A helical surface that mixes charged and nonpolar side chains sets a binder two tasks at once: covering the greasy groups, and leaving every charge with either water or a suitable partner. Our target, a phasin domain-containing protein from Pseudomonadota, has such a surface, and our binder is a nanobody. All structures and outcomes here come from computation, and none has been measured.

Target sequence: MTNSVDFQKPFEAMQTLMNIQVAAITKSVEQQKKTGEELAAFFKVEVEKAKELKSPEDLIKFNVDTNTALFELLKGQGEAFTAIATEARDAATSEFSKLSK

Starting nanobody: EVQVVESGGGLVQPGGSLRLSCAASGFSPDYIVAMMAWYRQAPGNQHERVAIISSSGSTSYRDSVKGRFTISRDNAKNTGYLQMNSLKSEDTAVYYCATALVDRGGGPVVDPYWGQGTQVTVSS

The predicted pose of the binder on its target:
């Protein structure tokens, strides 16, 4: 069975690699939707608080604080996308390692 | 009707700990809590954001509380938590929870709901 099994292994690994990519794309699309919802919710809360401010100095400080929080949320979202890509790369590397062994 | 209820406030010595809870209820399963945030207001001061947590778990903290406070959430219970450690007298304030909802089916984010506040007092 050695010769026919050798050809079968690369074909099955290719199918598995394709499925890994489809899963990563699906997770990325879901993450992008979550990102949009989270940012919209963040700004909805911030706009409500901005309406309570009465002086230009308070508004400037508020804008600085808001931009800081926005940056931290965007960084967290970027880390989530990176984790999806890393998971897919690790899974693909594991499948390719099986072909070499 | 949508309700947001804070709990867990109280009187504590400097260096002590408290855990605040924020429970959101009264909305259909078509909505999710996209964000929970804690704000605080001390007498004579403006409201200031303390911590936020998104539905995916991303967080942001005010610099003066980083390393001392931890925000978390239990999505199944629509409840958020603020673990406050190493409390200082300057942490004395009324703490308010804000909850922002989004419709799973699409549409604009609903205006946020606020609780009535829970008093935290750190006395030396």
């Amino acid at each position: 069975m050695t010769n026919s099994v050798d050809f079968q292994k690369p074909f099955e690994a290719m199918q598995t690699l394709m499925n890994i990519q489809v899963a990563a794309i699906t997770k990325s699309v879901e993450q992008q939707k979550k990102t949009g919802e989270e940012l919209a919710a963040f700004f909805k809360v911030e706009v409500e608080k901005a309406k309570e401010l009465k002086s230009p100095e308070d508004l400037i400080k508020f804008n600085v604080d808001t931009n800081t929080a926005l940056f931290e949320l965007l960084k967290g979202q970027g880390e989530a996308f990176t984790a999806i890509a890393t998971e897919a790369r690790d899974a693909a590397t594991s499948e390719f390692s099986k072909l070499s062994k | 009707e949508v309700q947001v209820v804070e709990s867990g406030g109280g009187l504590v010595q400097p260096g002590g700990s408290l855990r605040l809870s924020c429970a959101a209820s009264g909305f259909s399963p078509d909505y999710i809590v996209a964000m929970m945030a804690w704000y605080r207001q001390a007498p004579g001061n403006q409201h200031e954001r303390v911590a936020i947590i998104s539905s995916s778990g991303s967080t942001s903290y005010r610099d003066s509380v980083k390393g001392r406070f931890t925000i978390s959430r239990d999505n199944a219970k629509n409840t958020g938590y603020l673990q406050m450690n190493s409390l200082k007298s300057e942490d004395t304030a009324v703490y308010y929870c804000a909850t922002a909802l989004v419709d799973r089916g699409g549409g604009p984010v609903v205006d946020p709901y606020w609780g009535q506040g829970t008093q935290v007092t750190v006395s030396s």

Residues are numbered sequentially along each chain, without an antibody numbering scheme. Each variant is built on the best design so far, the incumbent, and compared with it. The first incumbent is the starting nanobody, which cannot be placed on the target with confidence.

Take S60N, in the binder's CDR2: it is predicted to bind more loosely than the incumbent. The swap trades a small hydroxyl for a longer amide, both able to form hydrogen bonds. Neither design has a reliable pose, so contacts cannot explain the difference, and S60 stays.

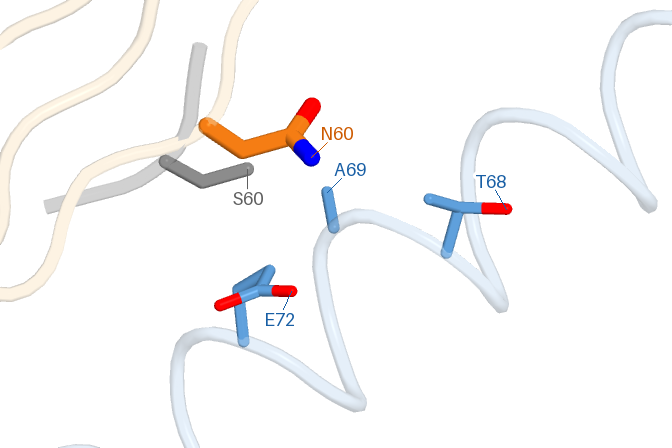
S60N beside target T68, A69 and E72, with the old side chain gray, the new one orange and the target residues blue. Dashes in these pictures mark polar contacts in a single prediction; the discussion ignores those that don't recur across predictions.

Introduced into the binder, S54K/P112H gives a lower predicted affinity. CDR2 gains a long cation while CDR3 loses the backbone restraint of a proline. The placement is uncertain before and after, and the cost cannot be assigned to either swap. Both are dropped.

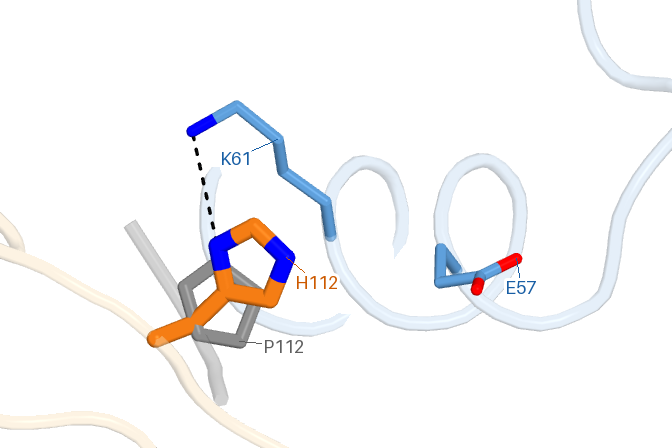
P112H with target E57 and K61, the old binder laid onto the new pose.

If I52R is made in CDR2, binding to the target is expected to be poorer. A branched hydrocarbon becomes a charged group that is costly to bury, but with no trustworthy pose for either design we cannot say whether burial is the problem. The incumbent stands.

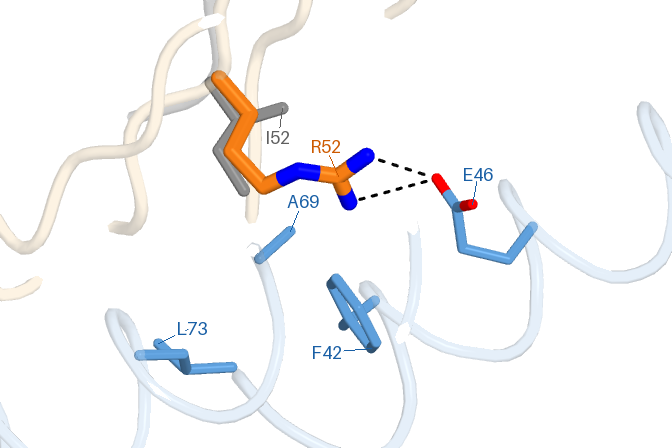
I52R with target F42, E46, A69 and L73.

A note on S60H: computed binding goes down. An imidazole ring, like the amide before it, fails to improve on the CDR2 serine. There are again no dependable contacts to interpret, and the swap is discarded.

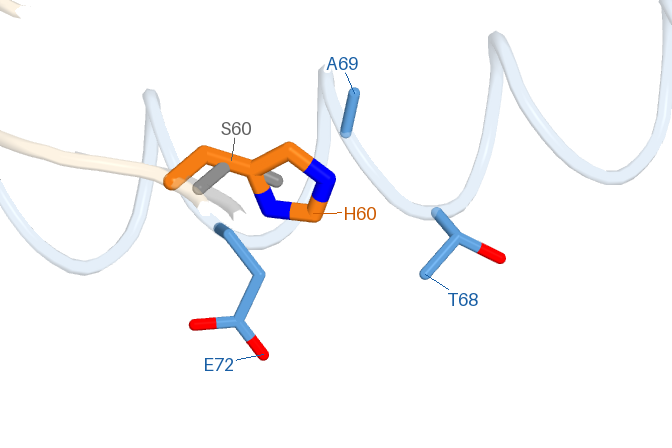
S60H with target T68, A69 and E72.

With S60R, the complex is predicted to form less readily, and its geometry remains unsettled. Asparagine, histidine and arginine are all larger than serine, so one possible inference is that this position prefers a small residue. We keep S60.

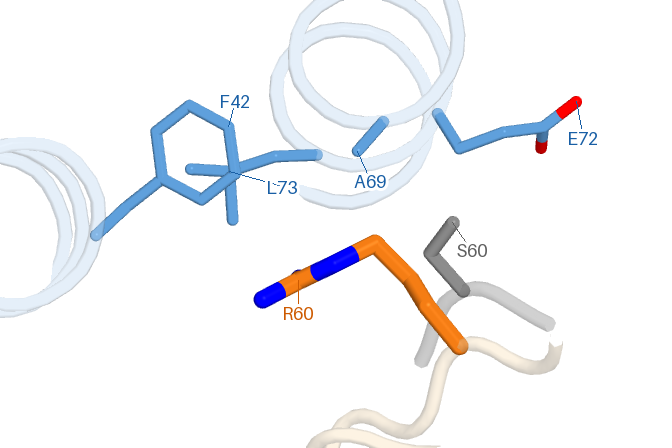
S60R with target F42, A69, E72 and L73.

In the calculations, P112K appears to compromise binding. Here the CDR3 proline is replaced on its own. Losing its rigidity could hurt both this variant and the earlier one with histidine, though no credible pose supports that guess. Proline is retained.

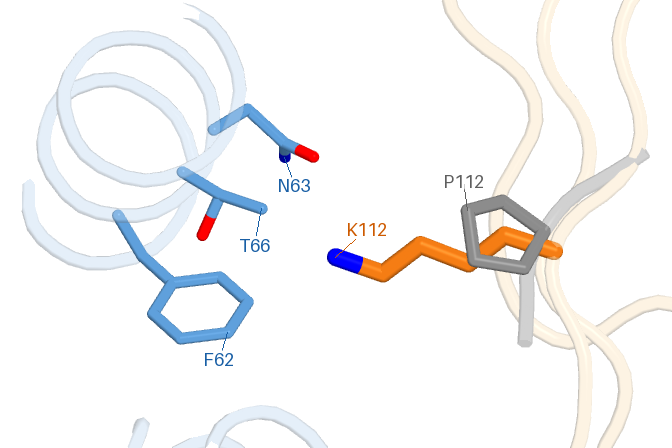
P112K with target F62, N63 and T66, the old binder superposed on the new pose.

Consider A100W, also in CDR3: it is modelled as looser than the incumbent. Replacing a methyl group with an indole demands much more room. Neither design docks convincingly, so a clash is only a conjecture, and A100 stays.

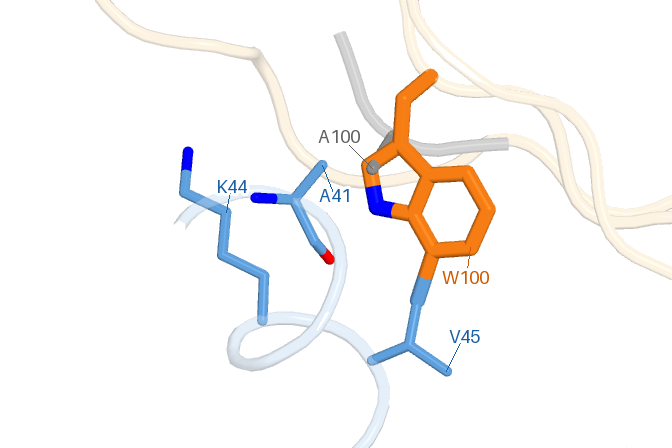
A100W with target A41, K44 and V45.

Placed in CDR1, A34Y lowers the expected affinity. Tyrosine offers a ring for packing and a hydroxyl for hydrogen bonding, yet the binder still finds no well-defined position. The loss has no structural explanation, and the swap is set aside.

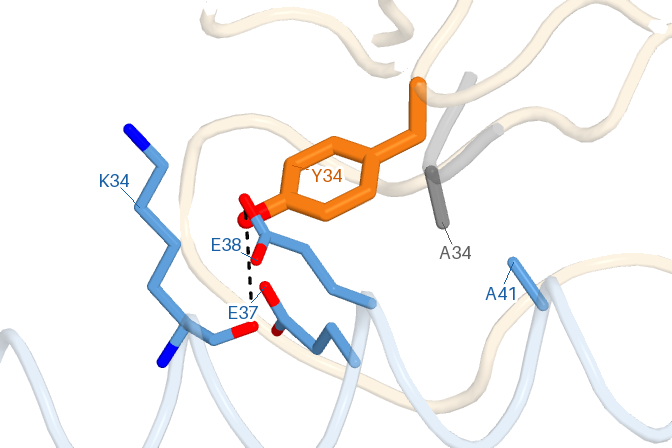
A34Y with target K34, E37, E38 and A41.

If we make M35W/V102Y, predicted binding is poorer. This variant adds aromatic bulk to CDR1 and CDR3 together without resolving the pose, and the two effects cannot be separated. The starting nanobody remains the incumbent.

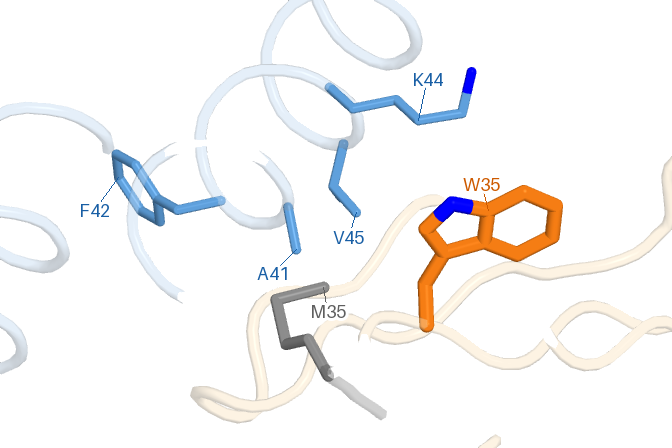
M35W with target A41, F42, K44 and V45.

For S54L, in CDR2, computed binding goes up. The serine had no contacts we could trust, whereas the leucine rests against target E38 and L73 in a pose that can now be read. Leucine can meet both another leucine and the methylene groups of a glutamate, which plausibly gives the loop a nonpolar foothold. Remember that a charged residue has a hydrocarbon stem. This variant becomes the incumbent.

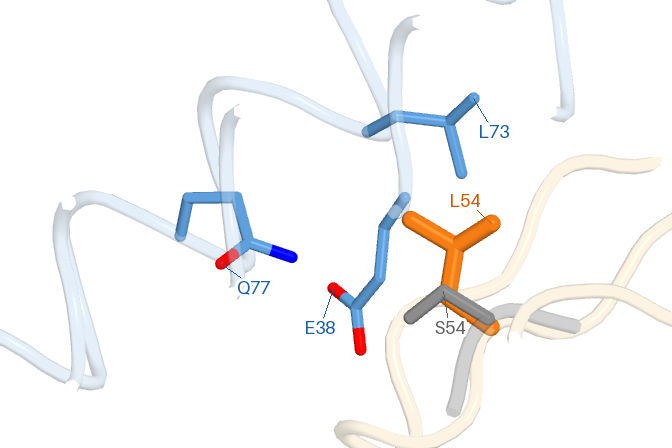
S54L with target E38, L73 and Q77.

After S56D, in the same loop, the complex is predicted to form far less readily. Binder S56 hydrogen bonds to target E38 and Q77, with a backbone hydrogen bond to E38 as well. With aspartate, the reliable pose disappears. The likely reason is that a hydroxyl can donate a hydrogen bond to the glutamate, while a carboxylate cannot and repels it instead. S56 is kept.

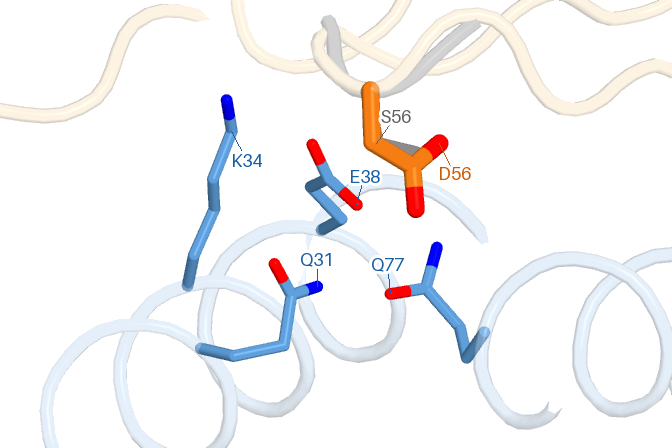
S56D with target Q31, K34, E38 and Q77, the variant laid onto the earlier design's pose.

By prediction, M35V in CDR1 appears to be neutral. Methionine touches target A41, F42 and V45, and the shorter valine keeps A41 and F42 but misses V45. Elsewhere, binder H47 gains a hydrogen bond to target K49, and binder P112 meets target E48, while binder A98 and V109 lose their hold on target V45 and E37, respectively. These gains and losses may simply cancel. The incumbent, with M35, stands.

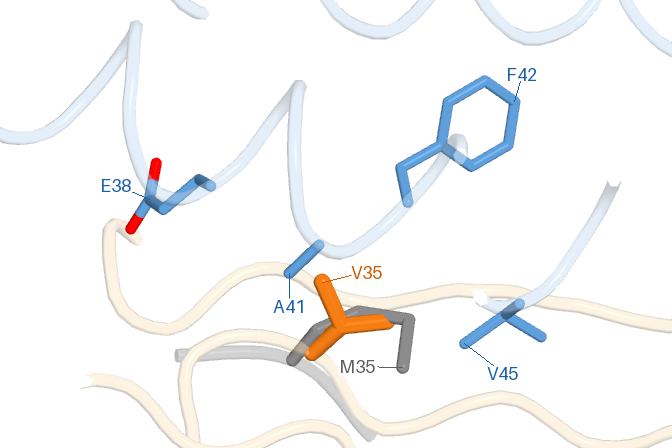
M35V with target E38, A41, F42 and V45.

Now take S58I, in CDR2: it is predicted to bind far more tightly than the incumbent. Serine contacts only target L73, while isoleucine extends across L73, G76 and Q77. A glycine leaves a shallow hollow on a helix, and a branched nonpolar side chain probably fills this one well. Framework Q46 of the binder also picks up a contact with target D58. The swap is carried forward with S54L.

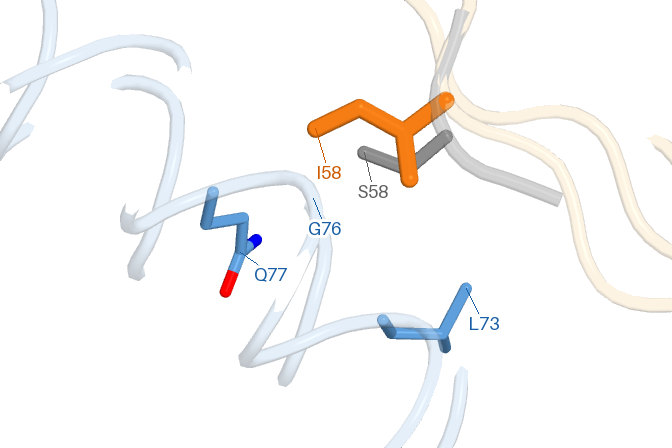
S58I with target L73, G76 and Q77.

Introduced together, I58L/R104N gives a reduced computed affinity. Leucine still reaches target G76 and Q77 but loses L73. In CDR3, the arginine only grazes target K33, and the asparagine has no lasting partner. New packing of binder A34 on target E38, and of binder R49 on target F42, does not make up the difference. Moving the branch point at position 58 may spoil the fit, but removing a positive charge near an acidic target could also matter. Neither swap is adopted.

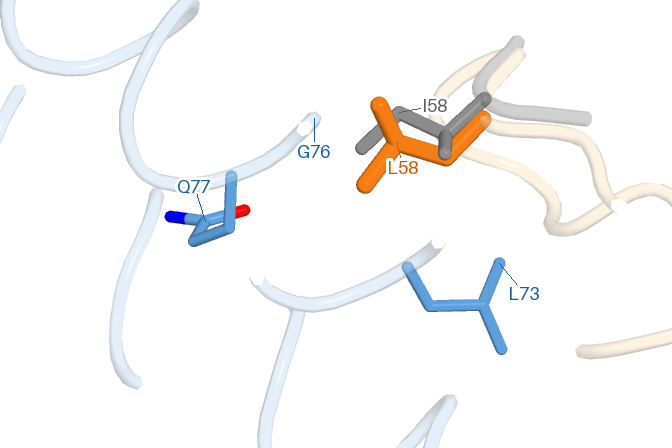
I58L with target L73, G76 and Q77.

If I32Y/I52L is made, binding is expected to be better. In CDR1, I32 has no persistent contact, whereas tyrosine lies against target E37 and hydrogen bonds to it. In CDR2, leucine keeps the isoleucine's contact with target F42 and adds L73. There is a price: binder M35 and V109 both lose target A41, and V109 loses a backbone hydrogen bond to target K44. Either swap could account for the net gain, and both enter the incumbent.

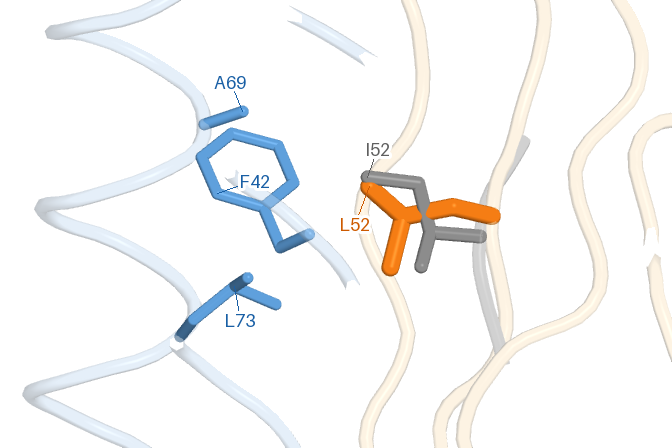
I52L with target F42, A69 and L73.

A note on L54E: modelled binding goes down. Glutamate lies against target E38 and L73 just as leucine does, but it brings a negative charge close to that of E38. Binder L52 also loses its contact with target L73. We can infer that similar packing does not offset the repulsion, and L54 stays.

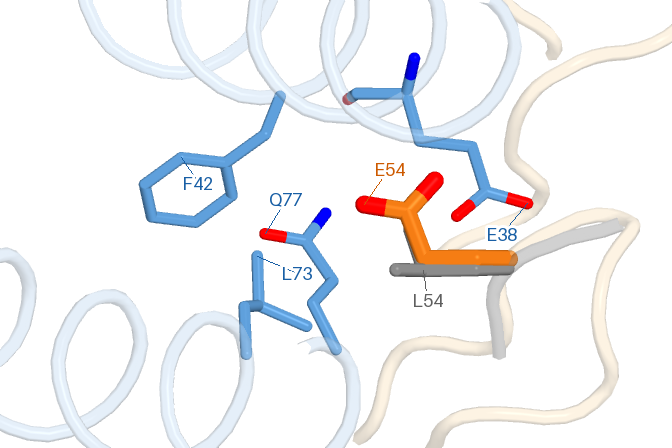
L54E with target E38, F42, L73 and Q77.

The best design overall carries I32Y/I52L/S54L/S58I. Its predicted binding is far better than that of the starting nanobody, with moderate confidence in the modelled interface.

Final nanobody: EVQVVESGGGLVQPGGSLRLSCAASGFSPDYYVAMMAWYRQAPGNQHERVALILSSGITSYRDSVKGRFTISRDNAKNTGYLQMNSLKSEDTAVYYCATALVDRGGGPVVDPYWGQGTQVTVSS

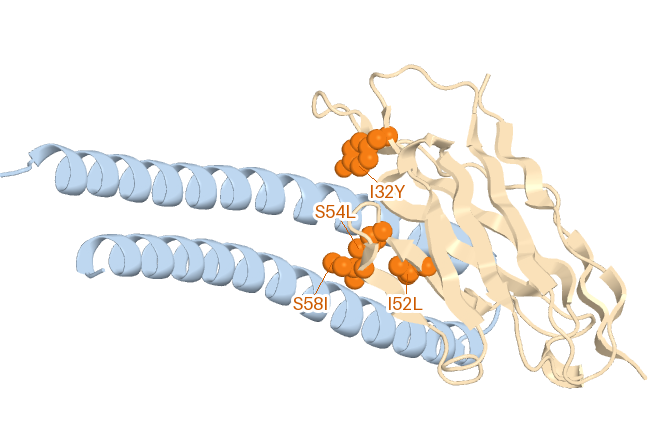
The whole final complex, with the target pale blue, the binder pale orange and the side chains that differ from the start as orange spheres.

What does this target want from a binder? The predictions chiefly favor aliphatic side chains in CDR2, gathered around target L73. Binder L54 links that residue to target E38, I58 extends over target G76 and Q77, and L52 reaches target F42. The evidence is cleanest for L54 and I58, each introduced alone. Beside them, small hydrogen bond donors suit the site, with binder S55 and S56 both engaging target E38. Binder Y32 adds a ring and a hydroxyl at target E37, although its benefit cannot be separated from that of L52.

The rest of the modelled interface comes from residues present at the start. Binder M35, Y39, P112 and W114 surround target V45, and the small binder residues A100 and S60 sit against target A41 and A69, respectively. Framework H47 lies against target K49, E52, L53 and F62. Salt bridges join binder R49, R62, K66 and D111 to target E46, D65, E72 and K44, in that order, though no swap tests them.

The predictions disfavor acidic residues at binder positions 54 and 56, next to target E38. More tentatively, since those variants lack a reliable pose, they disfavor enlarging binder A34, S60 or A100, putting arginine at position 52, and replacing P112. They favor a binder that covers the nonpolar patch closely and meets the neighboring carboxylates with hydrogen bond donors.